Target, a DUF4154 domain-containing protein from Acinetobacter (possibly a single domain of it): MLSQLATAGYTHNPYSLTLAILSYTKWNSQKPLFCVLEDRDVALVFQQEIQHKKYSFNVKSISERDLNNNSCDIIFFSQNISFAQQNNIIKNSFRPFMLSFTMNSTECEGLIIFCLYKRKDQYTFNLNLDSLSRSKLHIDPRVLLLAKNMEGI

Starting minibinder: MSEEVLKLVEEAVEELVSKSKVDPRVINKFFARLAKKGLGEEEIREVANEFKLRVRRKGEELGKSEETTEFLAGLLDVLEEELQ

Folding the sequences together gives this model.
């Protein structure tokens, strides 16, 4: 029987899955800045999940223009920005130790590190290893077990 | 280690190292197939060591970054815990 810690509930909610992935990352900040690109509704969902599960992230919705005025530790792209534009934004705003997510691509062939997608009514992801390597972030490989056993809840 | 187990390792290493992205389903399938072999602690350790060696060798052969290669090689710490 698989561990509840490895498979619990994350696959029905892409925002819960994102926050679980973040917990496998080694953060230098006690309260990393979580920037949601131009989507206040998604930022509110993350804020509620973070408070409910007592994660230590500071979340806000931010415009592309304001990226240069903020030191985002995490960038999340919802479905309102095309994958091509998301990659351009990362290319133009790249900093080491910045983790990136998108909901819009199974391909994950660009500059974004985690690409969430839905398969058979459950969320999973692809991890872009070249993008991760460029970020210099340290992520526990156990993150790859999060999408295991989608029936465990 | 058996020829069947070595083949599973070869297939997993080839698929994981040759691509720039990782689909967790590849990892989960590999672990599940290994778990069905009923391996003992010593055999699991042999598999883990063989996987790490092959990942590093294949990564060097294909010119993968050290960061990518070591991330993939580190999956075997997870393998030992998962199969015990």
């Amino acid at each position: 029987m698989l561990s509840q810690l490895a498979t619990a509930g994350y696959t029905h909610n892409p925002y819960s899955l994102t926050l679980a992935i973040l917990s496998y990352t080694k953060w230098n900040s006690q309260k990393p800045l979580f920037c949601v690109l131009e989507d206040r509704d998604v930022a509110l969902v993350f804020q509620q999940e973070i408070q409910h599960k007592k994660y230590s992230f500071n979340v806000k919705s931010i415009s592309e223009r304001d990226l240069n005025n903020n030191s985002c530790d995490i960038i999340f792209f919802s479905q309102n920005i095309s994958f091509a534009q998301q990659n351009n934004i990362i290319k133009n705003s790249f900093r080491p130790f910045m983790l990136s997510f998108t909901m819009n691509s199974t391909e994950c062939e660009g500059l974004i590190i985690f690409c969430l997608y839905k398969r058979k009514d459950q969320y999973t992801f692809n991890l872009n290893l070249d993008s991760l390597s460029r970020s210099k972030l340290h992520i526990d490989p156990r993150v790859l077990l999060l999408a295991k056993n989608m029936e465990g809840i | 280690m058996s020829e069947e187990v070595l083949k599973l390792v070869e297939e997993a290493v080839e698929e994981l190292v040759s691509k720039s992205k990782v689909d967790p389903r590849v990892i989960n399938k590999f672990f599940a197939r290994l778990a069905k072999k009923g391996l003992g602690e010593e055999e699991i350790r042999e598999v883990a060591n063989e996987f790490k060696l092959r990942v590093r060798r294949k990564g060097e052969e294909l010119g993968k970054s050290e960061e990518t290669t070591e991330f993939l090689a580190g999956l075997l710490d997870v393998l030992e815990e998962e199969l015990q």

The site was a hydrophobic patch formed by target Phe125, Leu127, Leu129, Leu132, Pro141, Leu144 and Leu145, ringed by charged residues. The binder covered it with helices 2 and 4, while the loop before helix 2 made backbone hydrogen bonds to target Leu127 and Leu129. Residues numbered above 100 belong to the target, and all edits were to the binder.

All structures and outcomes here were computed, and none was tested experimentally. Each design was compared with the parent, the best sequence up to that point.

## Design 1

Lys21Glu + Leu72Lys + Val78Ile was predicted to impair binding severely. In the loop, Glu21 replaced a salt bridge to target Glu109 with a like-charge pairing. In helix 4, Lys72 brought a charge against hydrophobic Leu129, while Ile78 added contact with Pro141. Either new charge could have been costly.

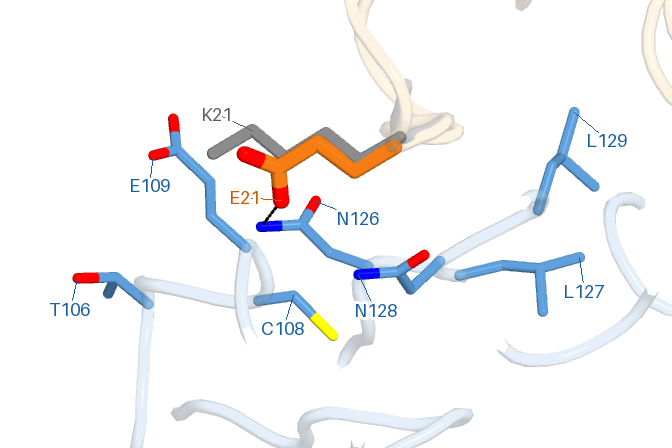
Lys21Glu near target Cys108, Glu109 and Asn126, with the old side chain gray, the new one orange and target residues blue. The close-ups each come from a single predicted structure, whose polar contacts are dashed; the text counts only contacts that most of the models share.

## Design 2

Leu53Glu left predicted affinity essentially unchanged. Neither side chain at this helix 3 position made steady contact with the target, and the edit was not kept.

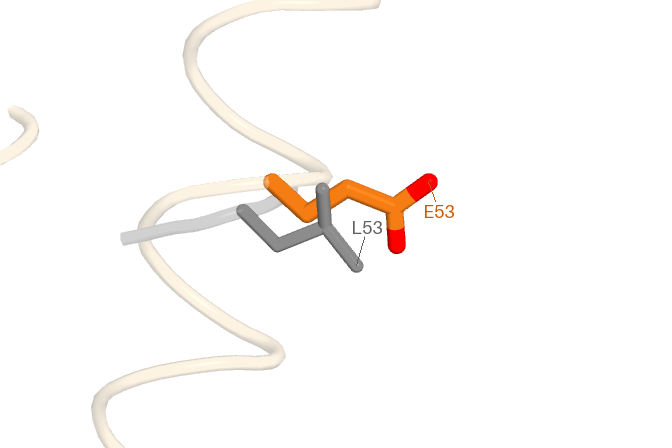
Leu53Glu, with no target residue close enough to be drawn.

## Design 3

Ser20Thr + Phe31Asp + Glu67Asp came out level with the parent in the prediction and was not kept. Thr20 retained the backbone bond to target Leu129, and Asp67 the salt bridge to Lys136. Asp31, in helix 2, gave up packing on Leu145 but reached target Leu2 and paired with Lys148, which binder Glu82 released. Gains and losses may have cancelled.

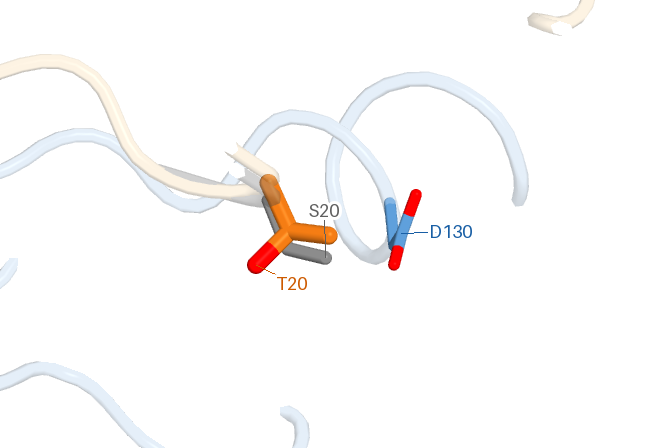
Ser20Thr beside target Asp130.

## Design 4

With Pro24Lys + Arg25Lys + Phe71Tyr, predicted binding was weaker. At the start of helix 2, Lys24 still lay against target Phe125 and Leu144 and added hydrogen bonds, while Lys25 remained a positive charge near Arg119. Tyr71, in helix 4, kept the hydrophobic contacts of phenylalanine, but its hydroxyl may have suited those surroundings poorly.

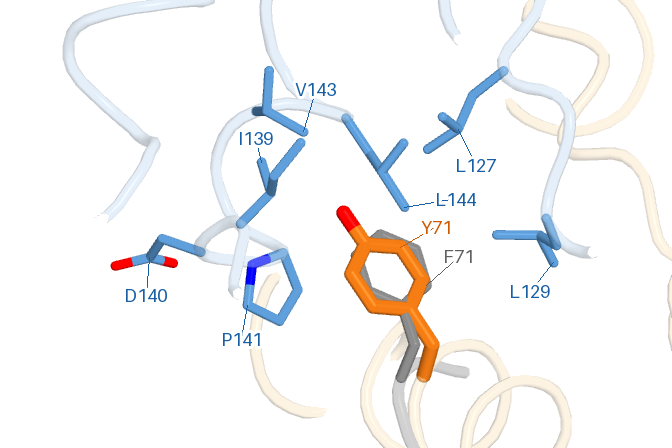
Phe71Tyr among target Leu127, Leu129, Pro141 and Leu144.

## Design 5

Val22Pro + Ile27Leu + Glu67Gln was expected to reduce affinity. Proline has no amide hydrogen, and the backbone bond from position 22 to target Leu127 disappeared. Leu27 touched Lys148 instead of Leu144, and neutral Gln67 lost the salt bridge to Lys136. Any of these could have contributed.

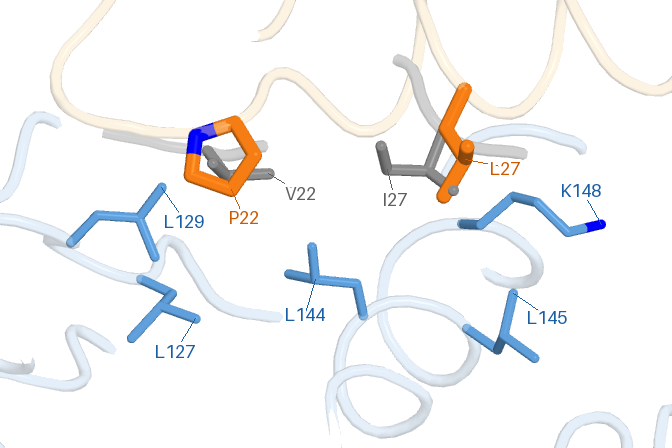
Val22Pro and Ile27Leu near target Leu127, Leu129, Leu144 and Lys148.

## Design 6

Val22Asn + Val78Ile + Glu81Gln came out far behind in the prediction. The complex could not be modelled with confidence, so the new contacts were unknown. Asn22 put a polar group where valine had rested on target Leu129 and Leu144, Ile78 enlarged a residue beside Leu145, and Gln81 removed the charge that had paired with Arg142.

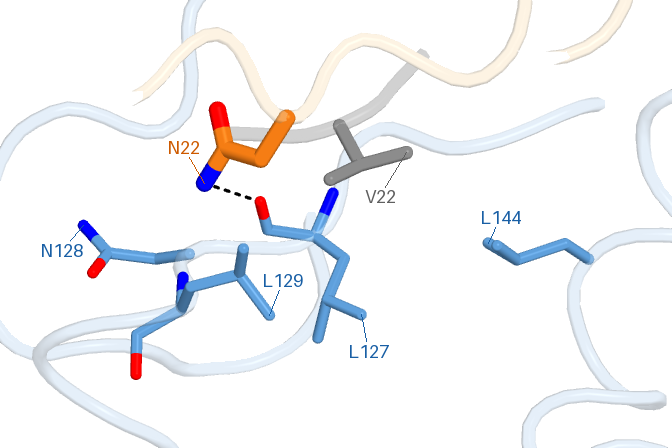
Val22Asn with target Leu127, Leu129 and Leu144.

## Design 7

Ala32Ser + Glu66Pro + Leu79Ala was predicted to improve binding, and this design became the parent. None of these positions, one in helix 2 and two in helix 4, touched the target steadily before or after. The contacts did not explain the gain, though an effect on helix shape or packing was possible.

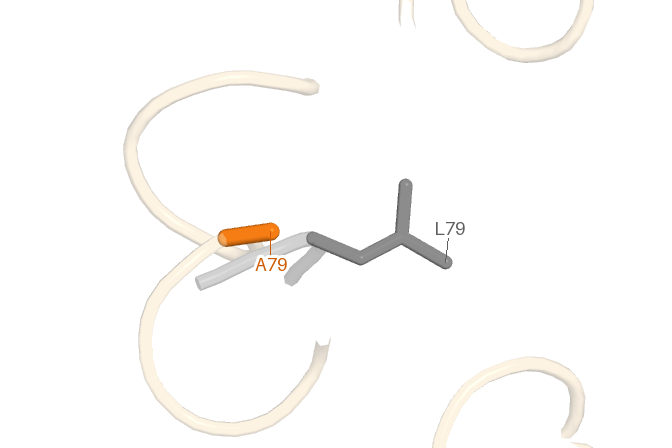
Leu79Ala, with no target residue near enough to appear.

## Design 8

For Arg25Lys + Glu67Tyr + Leu72Asn, predicted affinity was much lower. Lys25 stayed close to target Arg119. Tyr67 traded the Lys136 salt bridge for packing on Leu132 and a hydrogen bond to the Leu137 backbone. Small, polar Asn72 scarcely reached Leu129, and binder Thr68 lost its hydrogen bond to that residue, suggesting a looser fit for helix 4.

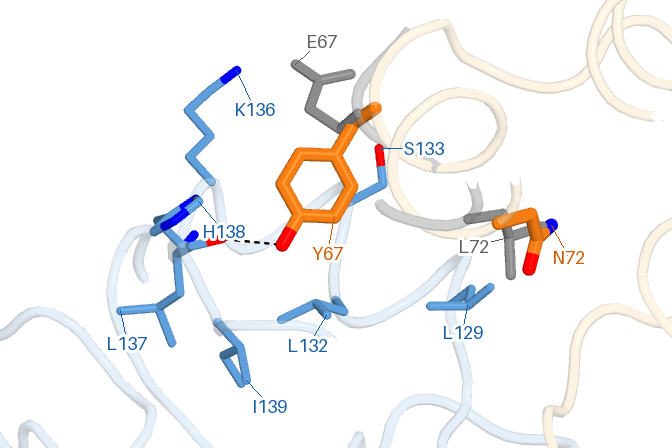
Glu67Tyr and Leu72Asn near target Leu129, Leu132, Ser133 and Lys136.

## Design 9

Lys21Tyr + Val22Ile + Glu67Ser came out behind in the prediction. Tyr21 lay across target Cys108, Glu109, Asn126 and Asn128, and Ile22 kept the backbone bond to Leu127 but no longer packed against it. The salt bridges from position 21 to Glu109 and from position 67 to Lys136 were both gone, which the extra packing apparently did not offset.

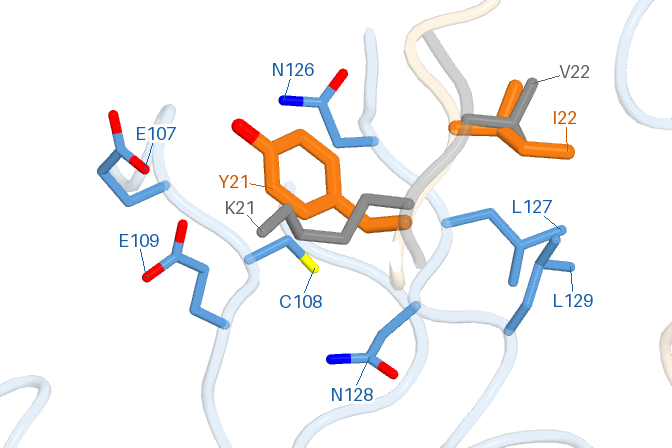
Lys21Tyr and Val22Ile beside target Glu109, Asn126, Leu127 and Leu129.

## Design 10

Lys21Pro + Arg25Ala + Glu67Ser was predicted to impair binding. The same two salt bridges were lost, as was the backbone bond from binder Ser20 to target Leu129, perhaps because proline constrained the loop. Ala25 removed the like charge beside Arg119, but any benefit was outweighed.

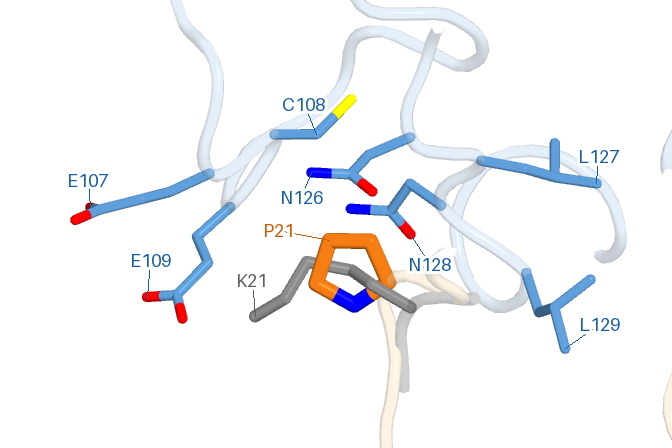
Lys21Pro near target Cys108, Glu109 and Asn128.

## Design 11

Leu72Phe alone made predicted binding much weaker. The ring still rested on target Leu129, but binder Ser65 and Glu67 lost contact with Ser133, and the Lys136 salt bridge broke. The bulkier side chain probably displaced the start of helix 4.

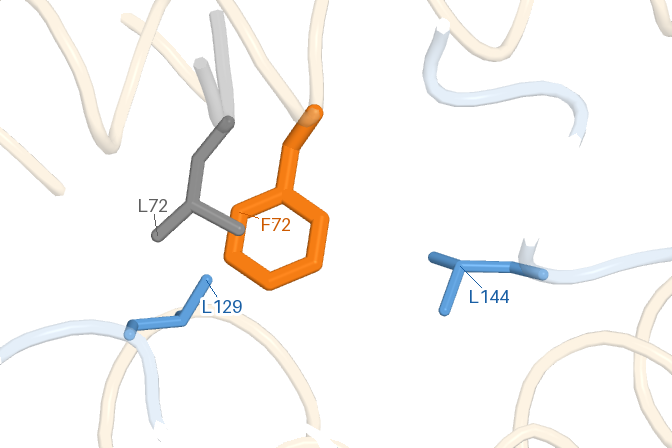
Leu72Phe with target Leu129 and Leu144.

## Design 12

Ile27Val was expected to enhance affinity and was carried forward in the new parent. Both side chains packed against target Leu144, so the contacts offered no explanation. Being one methyl group smaller, valine may have let helix 2 settle more comfortably.

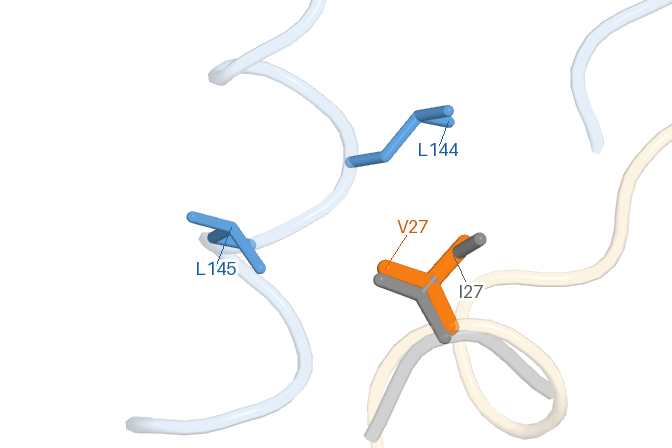
Ile27Val next to target Leu144 and Leu145.

## Design 13

With Arg25Glu + Ile44Val + Leu76Gly, predicted affinity was higher, and all three edits passed into the parent. Glu25 only grazed target Arg119, but the like-charge pairing was gone and binder Asp23 now formed a salt bridge with that arginine. Binder Leu75 and Val78 also gained packing on Leu144 and Pro141, respectively. Relief of repulsion was a plausible cause, although Val44 and Gly76, neither in steady contact with the target, could have acted indirectly.

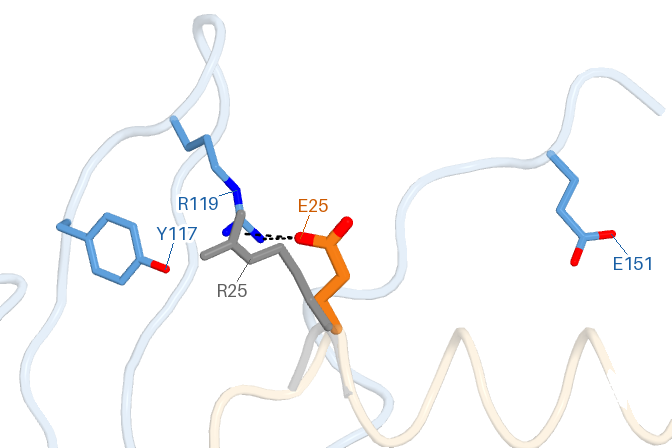
Arg25Glu near target Tyr117, Arg119 and Glu151.

## Design 14

Val22Arg on its own was expected to reduce affinity sharply. Arg22 kept the backbone bond to target Leu127 but lost contact with Leu144. Its loop neighbours suffered too, with Ser20 losing its bond to Leu129 and Asp23 its bridge to Arg119. A long, charged side chain seemed unable to fill the compact hydrophobic space that valine had occupied.

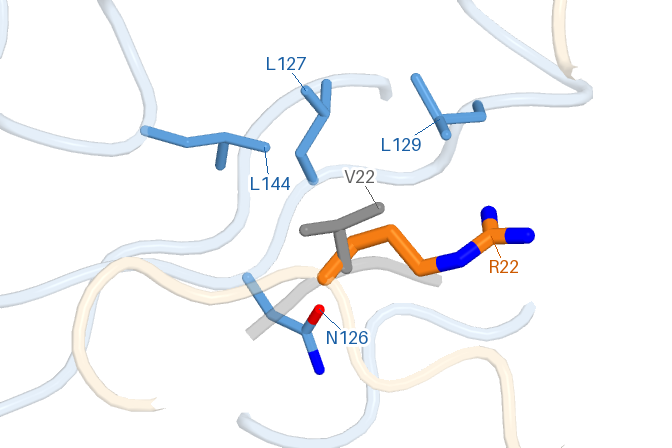
Val22Arg among target Leu127, Leu129 and Leu144.

## Design 15

Asp23Thr + Leu72Ile + Glu81Asp made little difference to predicted binding, and the parent was retained. Thr23 exchanged the salt bridge to target Arg119 for packing on Asn126. Ile72 still met Leu129 and Asp81 still paired with Arg142, so both conservative edits preserved their contacts.

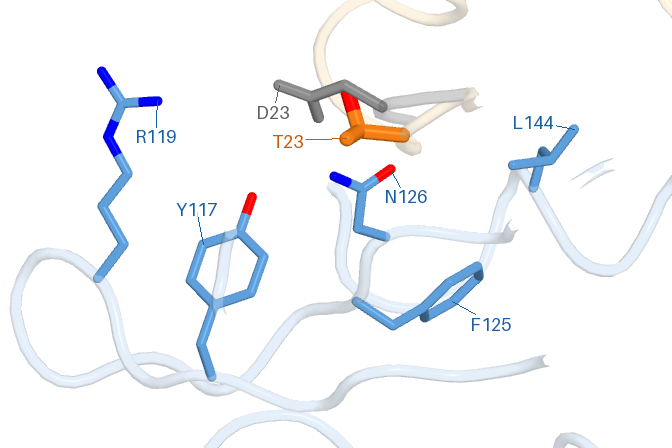
Asp23Thr near target Arg119, Phe125 and Asn126.

## Design 16

For Ser20His + Leu75Ala + Glu82Ala, predicted binding was far weaker. His20 kept the backbone bond to target Leu129 and added a hydrogen bond to Asp130. In helix 4, however, Ala75 hardly reached Pro141 and Leu144, and Ala82 lost the packing on Leu145. Reduced cover of the hydrophobic patch was the likeliest cause, though no edit was isolated.

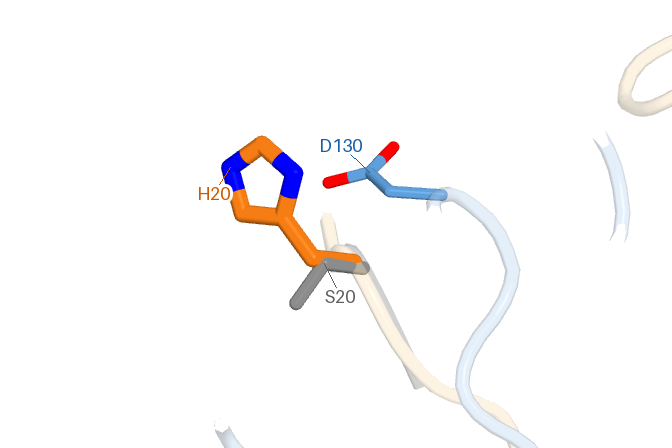
Ser20His beside target Asp130.

## Design 17

Leu16Phe + Asp23Asn + Phe71Met left expected affinity about the same and was not adopted. Position 16, in helix 1, only brushed target Leu129 with either side chain. Asn23 swapped the Arg119 salt bridge for a hydrogen bond to Asn126. Met71 kept Leu127, Leu132, Ile139 and Pro141 but gave up Leu129 and Leu144. Binder Glu67 lost its bridge to Lys136 while binder Lys64 gained one to Asp130, which may have compensated.

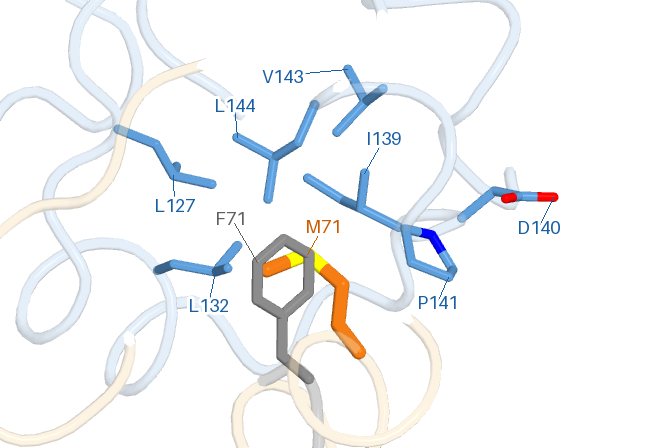
Phe71Met among target Leu127, Leu132, Ile139 and Pro141.

## Overall best design

Design 13 was the best, with a confidently modelled interface and much higher predicted affinity than the start. It carried Arg25Glu + Ile27Val + Ala32Ser + Ile44Val + Glu66Pro + Leu76Gly + Leu79Ala.

Its sequence: MSEEVLKLVEEAVEELVSKSKVDPEVVNKFFSRLAKKGLGEEEVREVANEFKLRVRRKGEELGKSPETTEFLAGLGDVAEEELQ

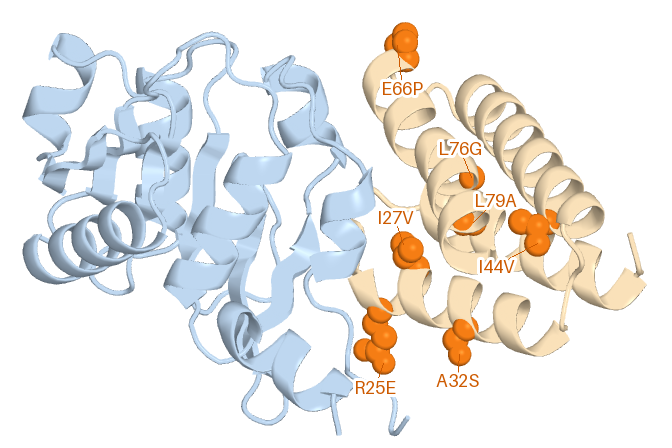
The whole final complex, with the target pale blue, the binder pale orange and side chains that differ from the start as orange spheres.

## What the predictions favored

The predictions favored close-fitting hydrophobic side chains over the target's central patch, with the backbone of binder residues 20 and 22 bonded to target Leu129 and Leu127. Valine suited positions 22 and 27, against Leu144. Position 72, against Leu129, accepted leucine or isoleucine. Phe71 spanned the patch, with methionine tolerated, while Pro24, Leu75 and Val78 covered Phe125, Pro141, Leu144 and Leu145 between them.

At the rim, the predictions favored complementary charge: binder Lys21 for target Glu109, acidic residues at 67 and 81 for Lys136 and Arg142, and glutamate over a basic residue at 25, near Arg119. These preferences came from combined edits and were less certain. The Asp23 salt bridge appeared replaceable.

The clearest edits to avoid, each predicted to be very damaging alone, were arginine at 22 and phenylalanine at 72. Combined edits also argued against polar residues at either position, proline in the loop at 21 or 22, and alanine at 75.